# Fitting a helical minibinder to a DUF4920 protein

The surface covered by this binder, on a DUF4920 domain-containing protein from Silanimonas, is mostly loop. It presents two adjacent phenylalanines, a lysine, a glutamate, prolines and accessible backbone. The 80-residue minibinder lays two helices across it.

Target: MRTSTFRLAAALLLSLSLSPLASAASYGQPMPEGDAMPVTELLAHAEQHSGHTMKFSGRITQVCQAKGCWVMLDAGGTGIRVKTGHEFFLPKDASGTAVVFGELKPVELSAEQAQHYNEESGGGIEAGREWQILATSIVIEP

Starting binder: SERDREIALLQAMIATLRAIFKYISARHDYVDAQSKKKGNSKGQKRRYAQELDRLYQQLVQVTAVLAALYARLKEVKAMQ

Backbone model:
């Protein structure tokens, strides 16, 4: 019974092809298949998607420094807040791109709510209207 | 069936880890509240910060395990 150089070469190639790549990290429920809307395109159409559950994507600019319970995505000079609903928590040092599955909603922040977010970040959050996504699934791609 | 037994096991593991997750989250909230009380010394504030970080790291770890179990459960349910 001989092992061939082809079997050894195939095993070596298979192990190399299985070498770790920079991996995405998953949080919450499994990410459904389908395309994500870039949040940089979202604000021009946000009212059309209000109340809808769909996939979004964007660059991470901030992470909640209390428990990793929200992230901000860059929507082209403004931010979209993605909340975890306290069903899962993100690394506070998360960076790169997030793909998010969740419900888009407008939220009116009270002064107290804005202060709460400021305590969890570097400040600069004011009372008033913002767009939020309540996420059930987040994938972070470095 | 073997598939049904694996689903039941995964569901039991998820339920157990969700309970543990809820406990750790509640403990983090409790310690956070204690850390914000007036009159804490510098040493007490340092100990609270260390405990909050430990609890937070546990929450992130359990989050990762739950995500893997949710993914496996979906995979097993899709088997014929």
């Amino acid at each position: 019974m001989r092992t061939s150089t082809f079997r050894l070469a195939a095993a070596l190639l298979l192990s190399l092809s299985l070498s770790p790549l920079a991996s995405a990290a998953s949080y919450g429920q499994p990410m459904p298949e389908g395309d994500a809307m870039p949040v940089t395109e979202l604000l021009a159409h946000a009212e059309q998607h209000s109340g809808h559950t769909m996939k979004f994507s964007g660059r991470i600019t901030q992470v909640c420094q209390a428990k990793g319970c929200w992230v901000m995505l860059d929507a082209g000079g403004t931010g979209i807040r993605v909340k975890t609903g306290h069903e899962f928590f993100l690394p506070k040092d998360a960076s790169g791109t997030a793909v998010v599955f969740g419900e888009l909603k407008p939220v009116e922040l009270s002064a107290e709510q804005a202060q709460h977010y400021n305590e969890e970040s570097g400040g600069g959050i004011e009372a008033g209207r913002e767009w939020q996504i309540l996420a059930t699934s987040i994938v972070i791609e470095p | 069936s073997e598939r049904d037994r694996e689903i039941a096991l995964l569901q039991a593991m998820i339920a157990t880890l969700r309970a543990i997750f809820k406990y750790i989250s509640a403990r983090h909230d409790y310690v956070d509240a204690q850390s914000k009380k007036k009159g804490n010394s510098k040493g007490q504030k340092r100990r609270y910060a260390q405990e909050l970080d430990r609890l937070y790291q546990q929450l992130v770890q359990v989050t990762a395990v739950l995500a893997a179990l949710y993914a496996r459960l979906k995979e097993v349910k899709a088997m014929q």

At the start, the binder's first helix pairs Arg18 with target Glu87 and Asp29 with target Lys67, while its Phe21 rests against target Glu87, Phe88 and Phe89. Its second helix runs from Tyr56, beside target Lys92, to Lys74, beside target Pro30.

Binding was never measured; all structures and outcomes here are computed predictions. Each candidate alters the current lead, the best design so far, and its changes carry forward only if it takes over that role.

## 1. R18L + K74E

The R18L + K74E variant is predicted to engage the target less strongly than the starting design. Binder Leu18 still touches target Glu87 but, being uncharged, cannot keep the salt bridge. Binder Glu74 rests on target Pro30 as the lysine did, so the lost charge pair seems the likelier cause.

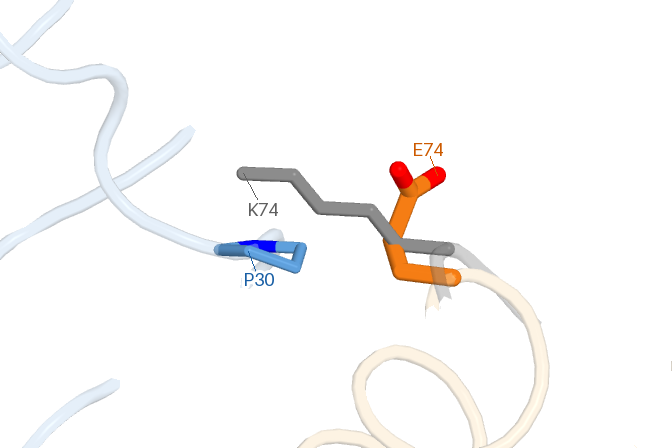
K74E beside target Pro30, with the old binder overlaid on the new pose: old side chain gray, new orange, target blue. Dashes in these pictures mark polar contacts in a single prediction; the description keeps to bonds found in a majority of the models.

## 2. R18M + F21R + L59A

The model says R18M + F21R + L59A greatly weakens the interface. No reliable bound arrangement emerges. Plausibly, the changes remove the partner of target Glu87, put a charge against target Phe88 and Phe89, and shorten a leucine that covered Phe89.

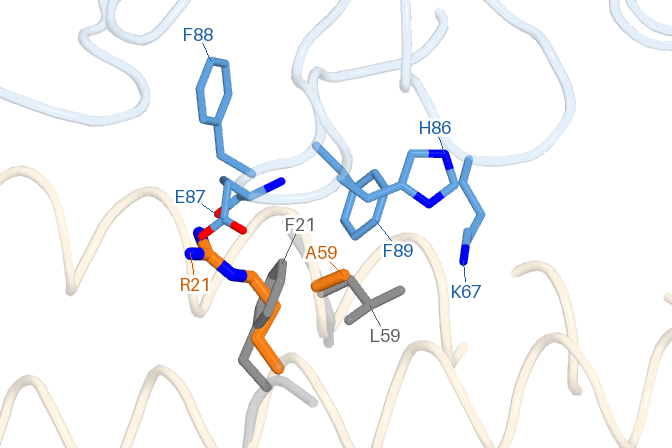
F21R + L59A overlaid on the earlier pose, near target Lys67 and His86 through Phe89.

## 3. Y70Q + K74Y

In predicted binding, the Y70Q + K74Y variant is severely impaired, and its placement is uncertain. In the lead, binder Tyr70 lies across target Gly28, Gln29 and Pro30. Flat rings suit glycine and proline surfaces, and a tyrosine one turn along apparently cannot substitute.

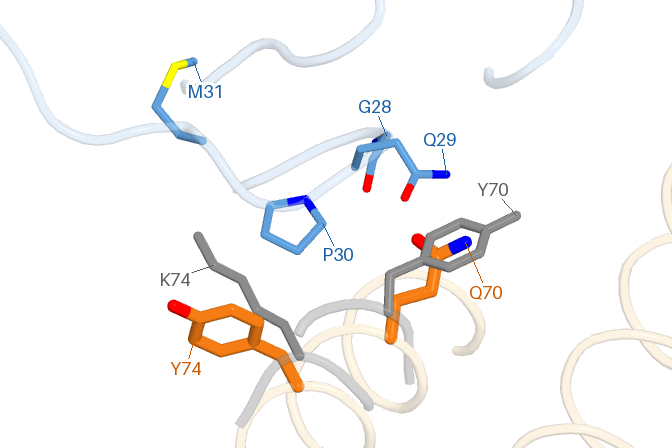
Y70Q + K74Y beside target Gly28 through Met31.

## 4. D29N + A67V

The D29N + A67V variant is expected to engage far less strongly than the current lead. The model cannot dock it convincingly. Binder Asn29 lacks the charge that paired with target Lys67, and valine may crowd target Ser26 through Gly28, which binder Ala67 only grazed.

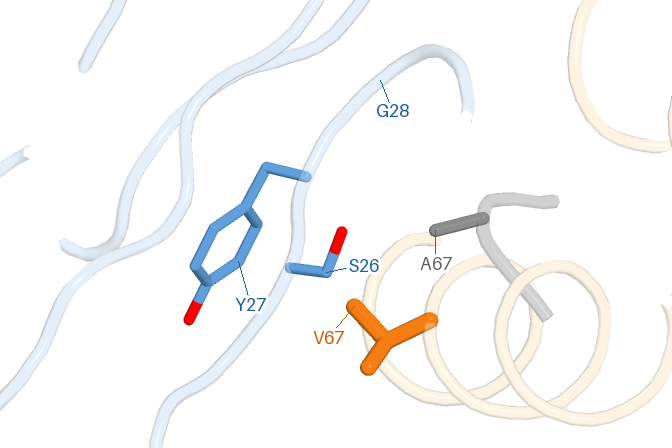
A67V beside target Ser26, Tyr27 and Gly28.

## 5. L59S + V60R

The model says L59S + V60R strengthens the interface, making this the current lead. Binder Val60 hardly reached target Phe89, Leu90 and Pro91; the longer arginine lies against all three, which may explain the gain. Binder Ser59 keeps contact with Phe89. Elsewhere, binder Phe21 and Ser25 pick up target His86 and Phe89 respectively, while binder Thr63 leaves target Tyr27.

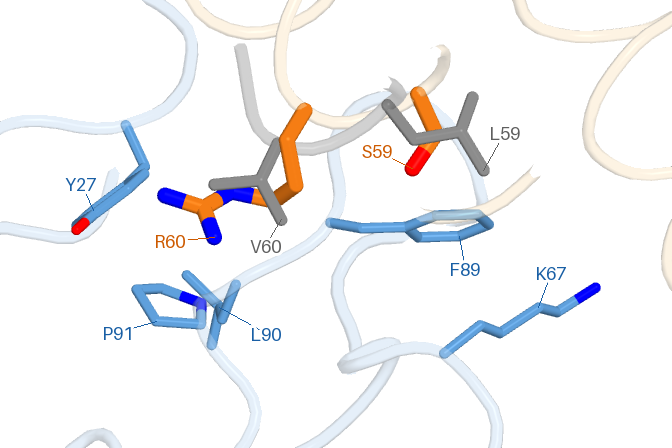
L59S + V60R among target Tyr27, Lys67 and Phe89 through Pro91.

## 6. T63V + A71F

Binding-wise, T63V + A71F is predicted to be badly impaired. Valine resembles binder Thr63 in shape and still touches target Phe88, but has no hydroxyl to bond with the Phe89 backbone, a likely cost. Binder Phe71 finds no lasting partner, and binder Arg60 slips off target Phe89 and Leu90.

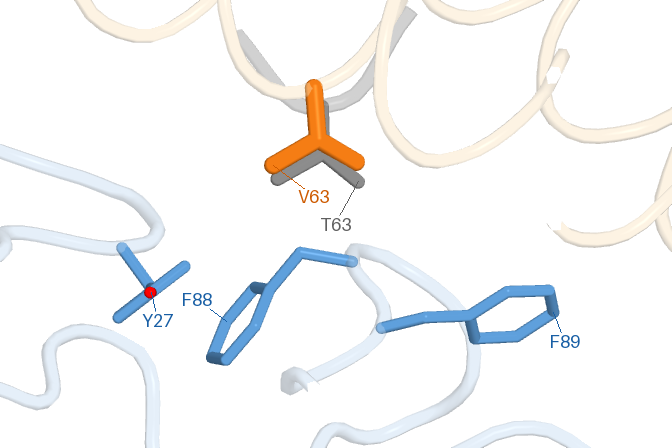
T63V near target Tyr27, Phe88 and Phe89.

## 7. F21M + Y56M

As modelled, F21M + Y56M engages far less strongly than the current lead. Binder Met56 retains contact with target Lys67 but loses tyrosine's hydrogen bonds to the backbone of target Leu90 and Lys92. Binder Met21 gives up target His86, and binder Arg60 loses its packing, so the damage may be shared.

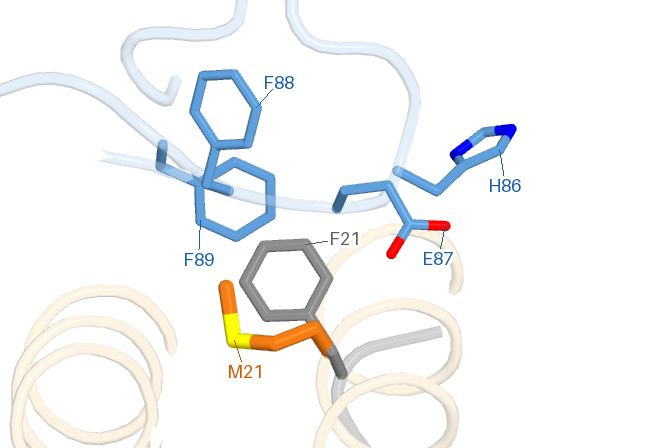
F21M against target His86 through Phe89.

## 8. S25D + H28F + D32H

According to the model, S25D + H28F + D32H strengthens the interface, and this candidate becomes the current lead. Binder Asp25 turns a hydrogen bond with target Lys67 into a salt bridge while still bonding to target His86. Binder Phe28 covers target Ala66 as well as Lys67, whereas binder His32 merely brushes Ala66. Lysine has a charged tip and a nonpolar stem, so an acid and a ring plausibly suit it together.

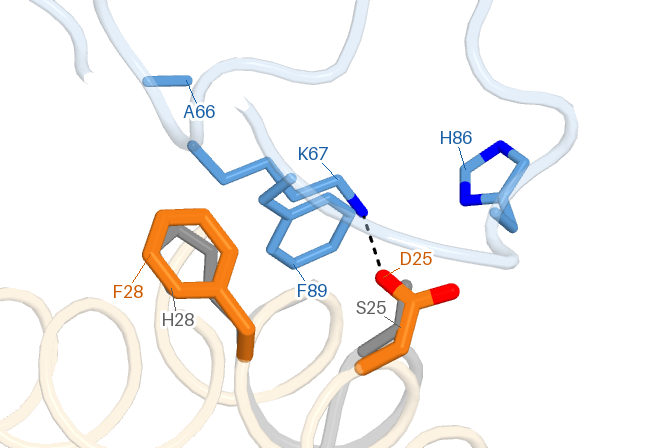
S25D + H28F around target Ala66, Lys67, His86 and Phe89.

## 9. F21Y + R60V

Predicted binding for F21Y + R60V is sharply impaired. Binder Tyr21 adds a hydrogen bond to the backbone of target Phe88, but binder Val60 loses arginine's contact with target Pro91, and binder Tyr56 loses its bond to target Leu90. A new hydrogen bond need not repay disruption elsewhere.

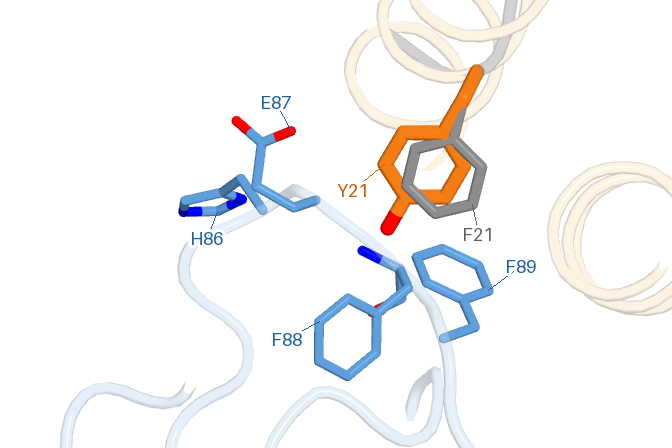
F21Y near target His86 through Phe89, with the old binder overlaid on the new pose.

## 10. R18Q + K36P

The R18Q + K36P variant is computed to engage less strongly than the current lead. Salt bridges from binder Arg18 to target Glu87 and from binder Lys36 to target Glu119 disappear, and binder Phe28 leaves target Ala66. Proline may also distort the first helix.

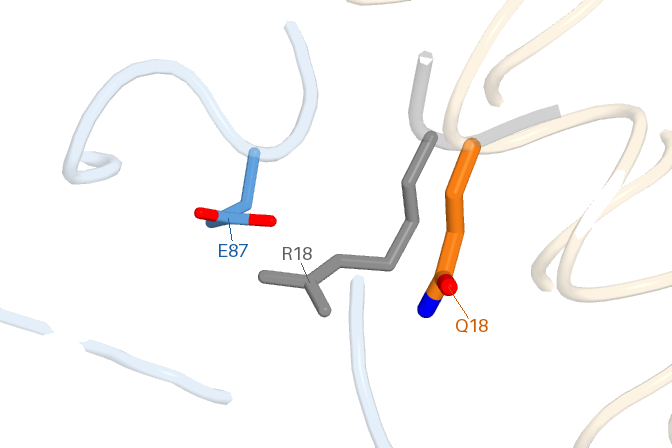
R18Q beside target Glu87.

## 11. F21W + Y56A + Y70R

The model says F21W + Y56A + Y70R weakens the interface drastically. With no trustworthy complex, we can reason only from the lead: both binder tyrosines that lay on target loops are gone, and tryptophan may be too bulky at binder position 21.

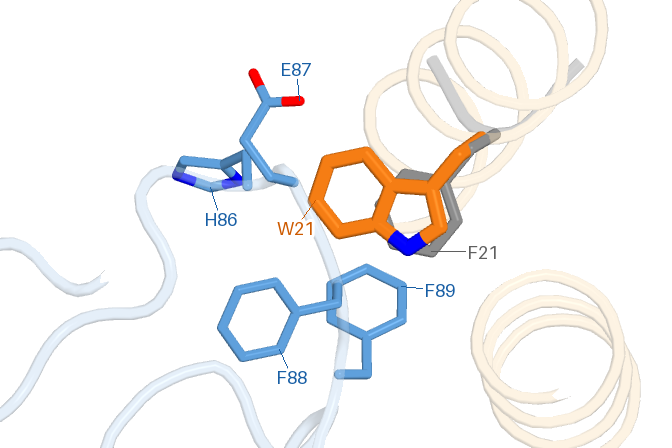
F21W beside target His86 through Phe89.

## 12. D29E + R60K + T63V

In modelled binding, D29E + R60K + T63V is heavily impaired. Binder Glu29 preserves the salt bridge with target Lys67, but binder Lys60 makes no stable contact, and binder Val63 again lacks the bond to the backbone of target Phe89. Conservative changes can still remove specific interactions.

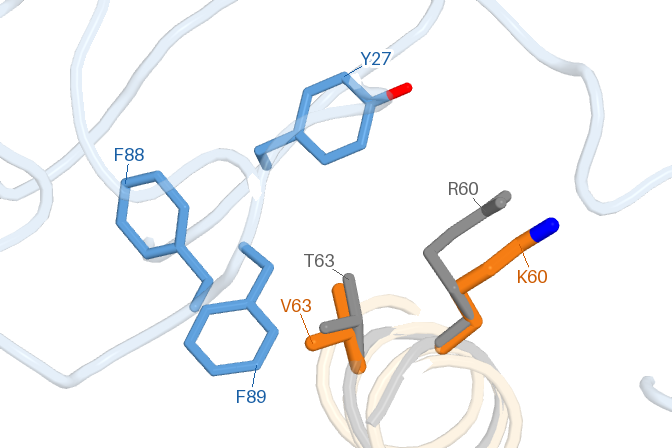
R60K + T63V near target Tyr27, Phe88 and Phe89, with the old binder overlaid on the new pose.

## 13. T63M + Y70F

The T63M + Y70F variant is predicted to engage much less strongly than the current lead. Binder Met63 touches target Phe88 and Phe89 without the backbone hydrogen bond. Binder Phe70 loses target Gly28, and binder Lys74 leaves target Pro30. Both changes delete a hydroxyl, and either could matter.

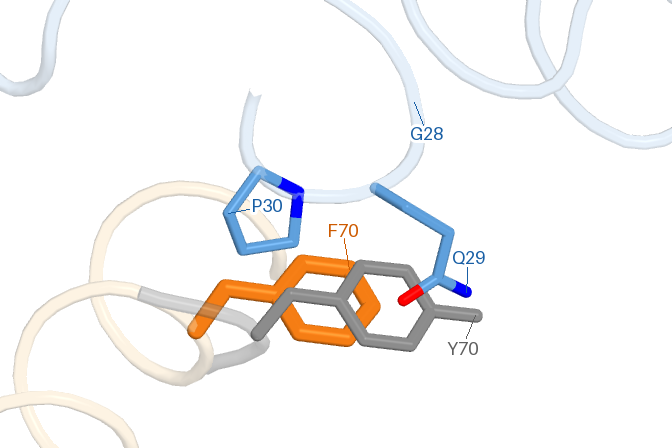
Y70F against target Gly28, Gln29 and Pro30.

## 14. F21K + D25A + R60F

In the model, F21K + D25A + R60F greatly weakens the interface. Binder Phe60 spreads over target Tyr27 and Phe89 through Pro91. However, binder Lys21 reaches only target Phe88, binder Ala25 drops the polar links to target Lys67 and His86, and binder Tyr56 and Thr63 each lose a backbone bond. Broader packing apparently cannot compensate.

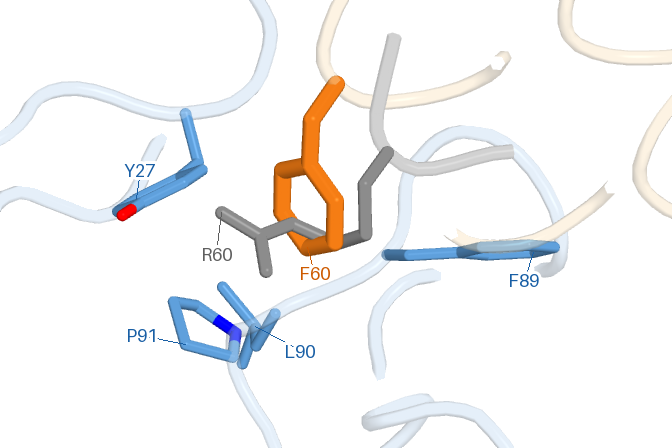
R60F among target Tyr27, Phe89, Leu90 and Pro91.

## 15. D25I + F28I

Binding-wise, D25I + F28I is expected to be severely impaired. The model settles on no dependable placement. The changes remove an acid and a ring from around target Lys67, which suggests that branched nonpolar side chains are poor replacements for that pair.

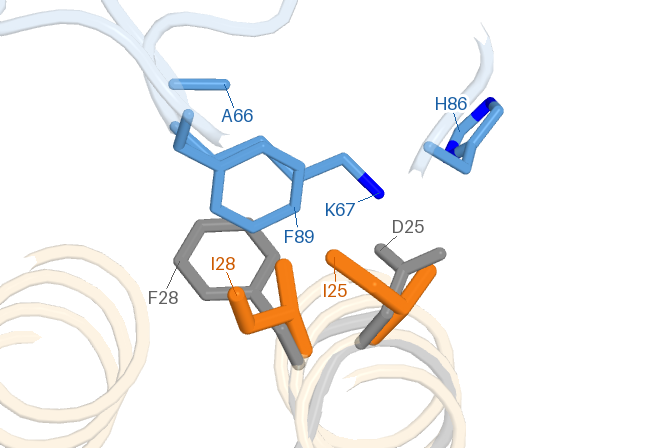
D25I + F28I overlaid on the earlier pose, near target Ala66, Lys67, His86 and Phe89.

## 16. F21I + S59L

The F21I + S59L variant is predicted to engage more strongly than the current lead, and replaces it. The restored binder Leu59 touches target Lys67 as well as Phe89, and binder Arg60 gains a hydrogen bond to the Phe89 backbone. Binder Ile21 touches only Phe89, where phenylalanine spanned target His86 through Phe89. The pair may fit around Phe89 better, though neither change is tested alone.

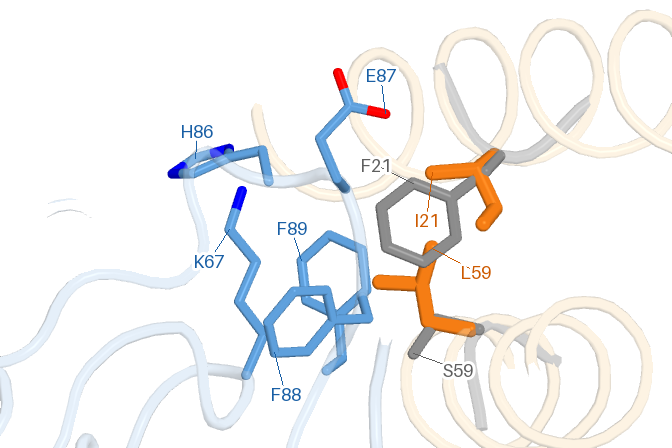
F21I + S59L near target Lys67 and His86 through Phe89.

## 17. R60Q + A67G

The model says R60Q + A67G leaves the interface about as strong, so the lead stays. Binder Gln60 bonds to the backbone of target Phe89 and Leu90, perhaps offsetting the loss of arginine's packing and of binder Tyr56's bond to Leu90. Binder Gly67, like alanine, only skims the target.

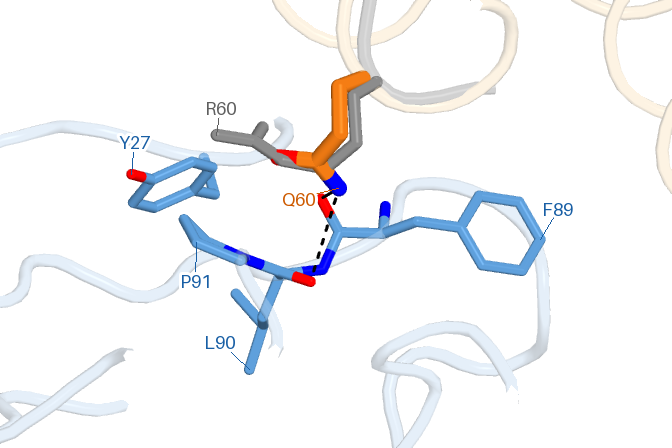
R60Q among target Tyr27, Phe89, Leu90 and Pro91.

## 18. D25S + D29F + L59A

Predicted binding for D25S + D29F + L59A is impaired. Target Lys67 loses both salt bridges and its leucine contact, the probable cause. Binder Ser25 still bonds to target His86 and binder Ala59 still touches target Phe89, but binder Phe29 finds no consistent partner.

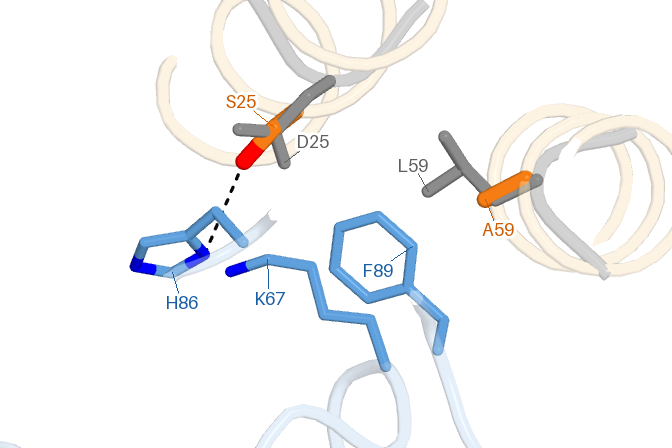
D25S + L59A near target Lys67, His86 and Phe89.

## 19. R18H + D25Q + Y70M

As computed, R18H + D25Q + Y70M engages far less strongly than the current lead. Binder His18 offers target Glu87 a hydrogen bond in place of a salt bridge, binder Gln25 no longer pairs with target Lys67, and binder Met70 touches only target Gln29. These scattered losses probably add up.

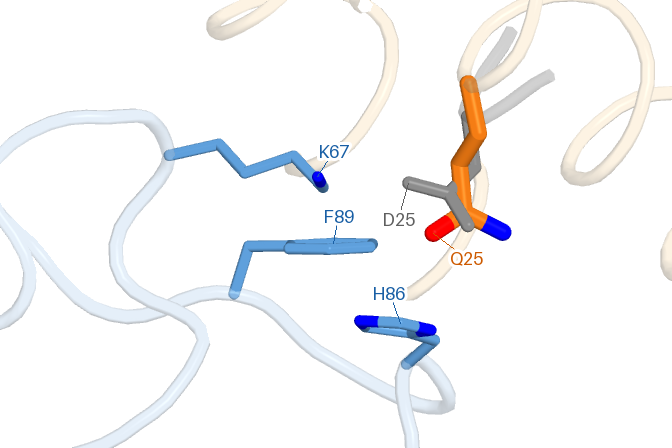
D25Q near target Lys67, His86 and Phe89.

## What this target wants from a binder

Candidate 16 is the best design, with a confidently modelled interface and predicted binding far better than the start. It carries F21I + S25D + H28F + D32H + V60R, position 59 having returned to leucine.

Final binder: SERDREIALLQAMIATLRAIIKYIDARFDYVHAQSKKKGNSKGQKRRYAQELDRLYQQLRQVTAVLAALYARLKEVKAMQ

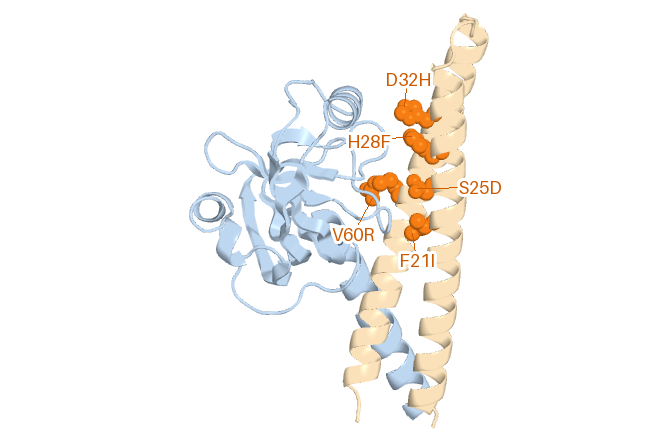
The final complex, target pale blue and binder pale orange, with side chains that differ from the start as orange spheres.

On the binder's first helix, the predictions favor complementary charges: Arg18 facing target Glu87, and Asp25 and Asp29 around target Lys67, with the binder's Phe28 ring alongside. They also favor aliphatic side chains, binder Ile21 and Leu59, against target Phe89.

On the second helix, they favor side chains that hydrogen-bond to the target's loop backbone: Tyr56, Thr63 and a long polar residue at 60, either arginine or glutamine. Binder Tyr70 supplies a ring over target Gly28 through Pro30.

Because every candidate combines changes, these preferences remain inferences. Still, the predictions argue against neutralizing the salt bridges, placing a positive charge at binder position 21, replacing either interface tyrosine, or trading the Thr63 hydroxyl for nonpolar packing.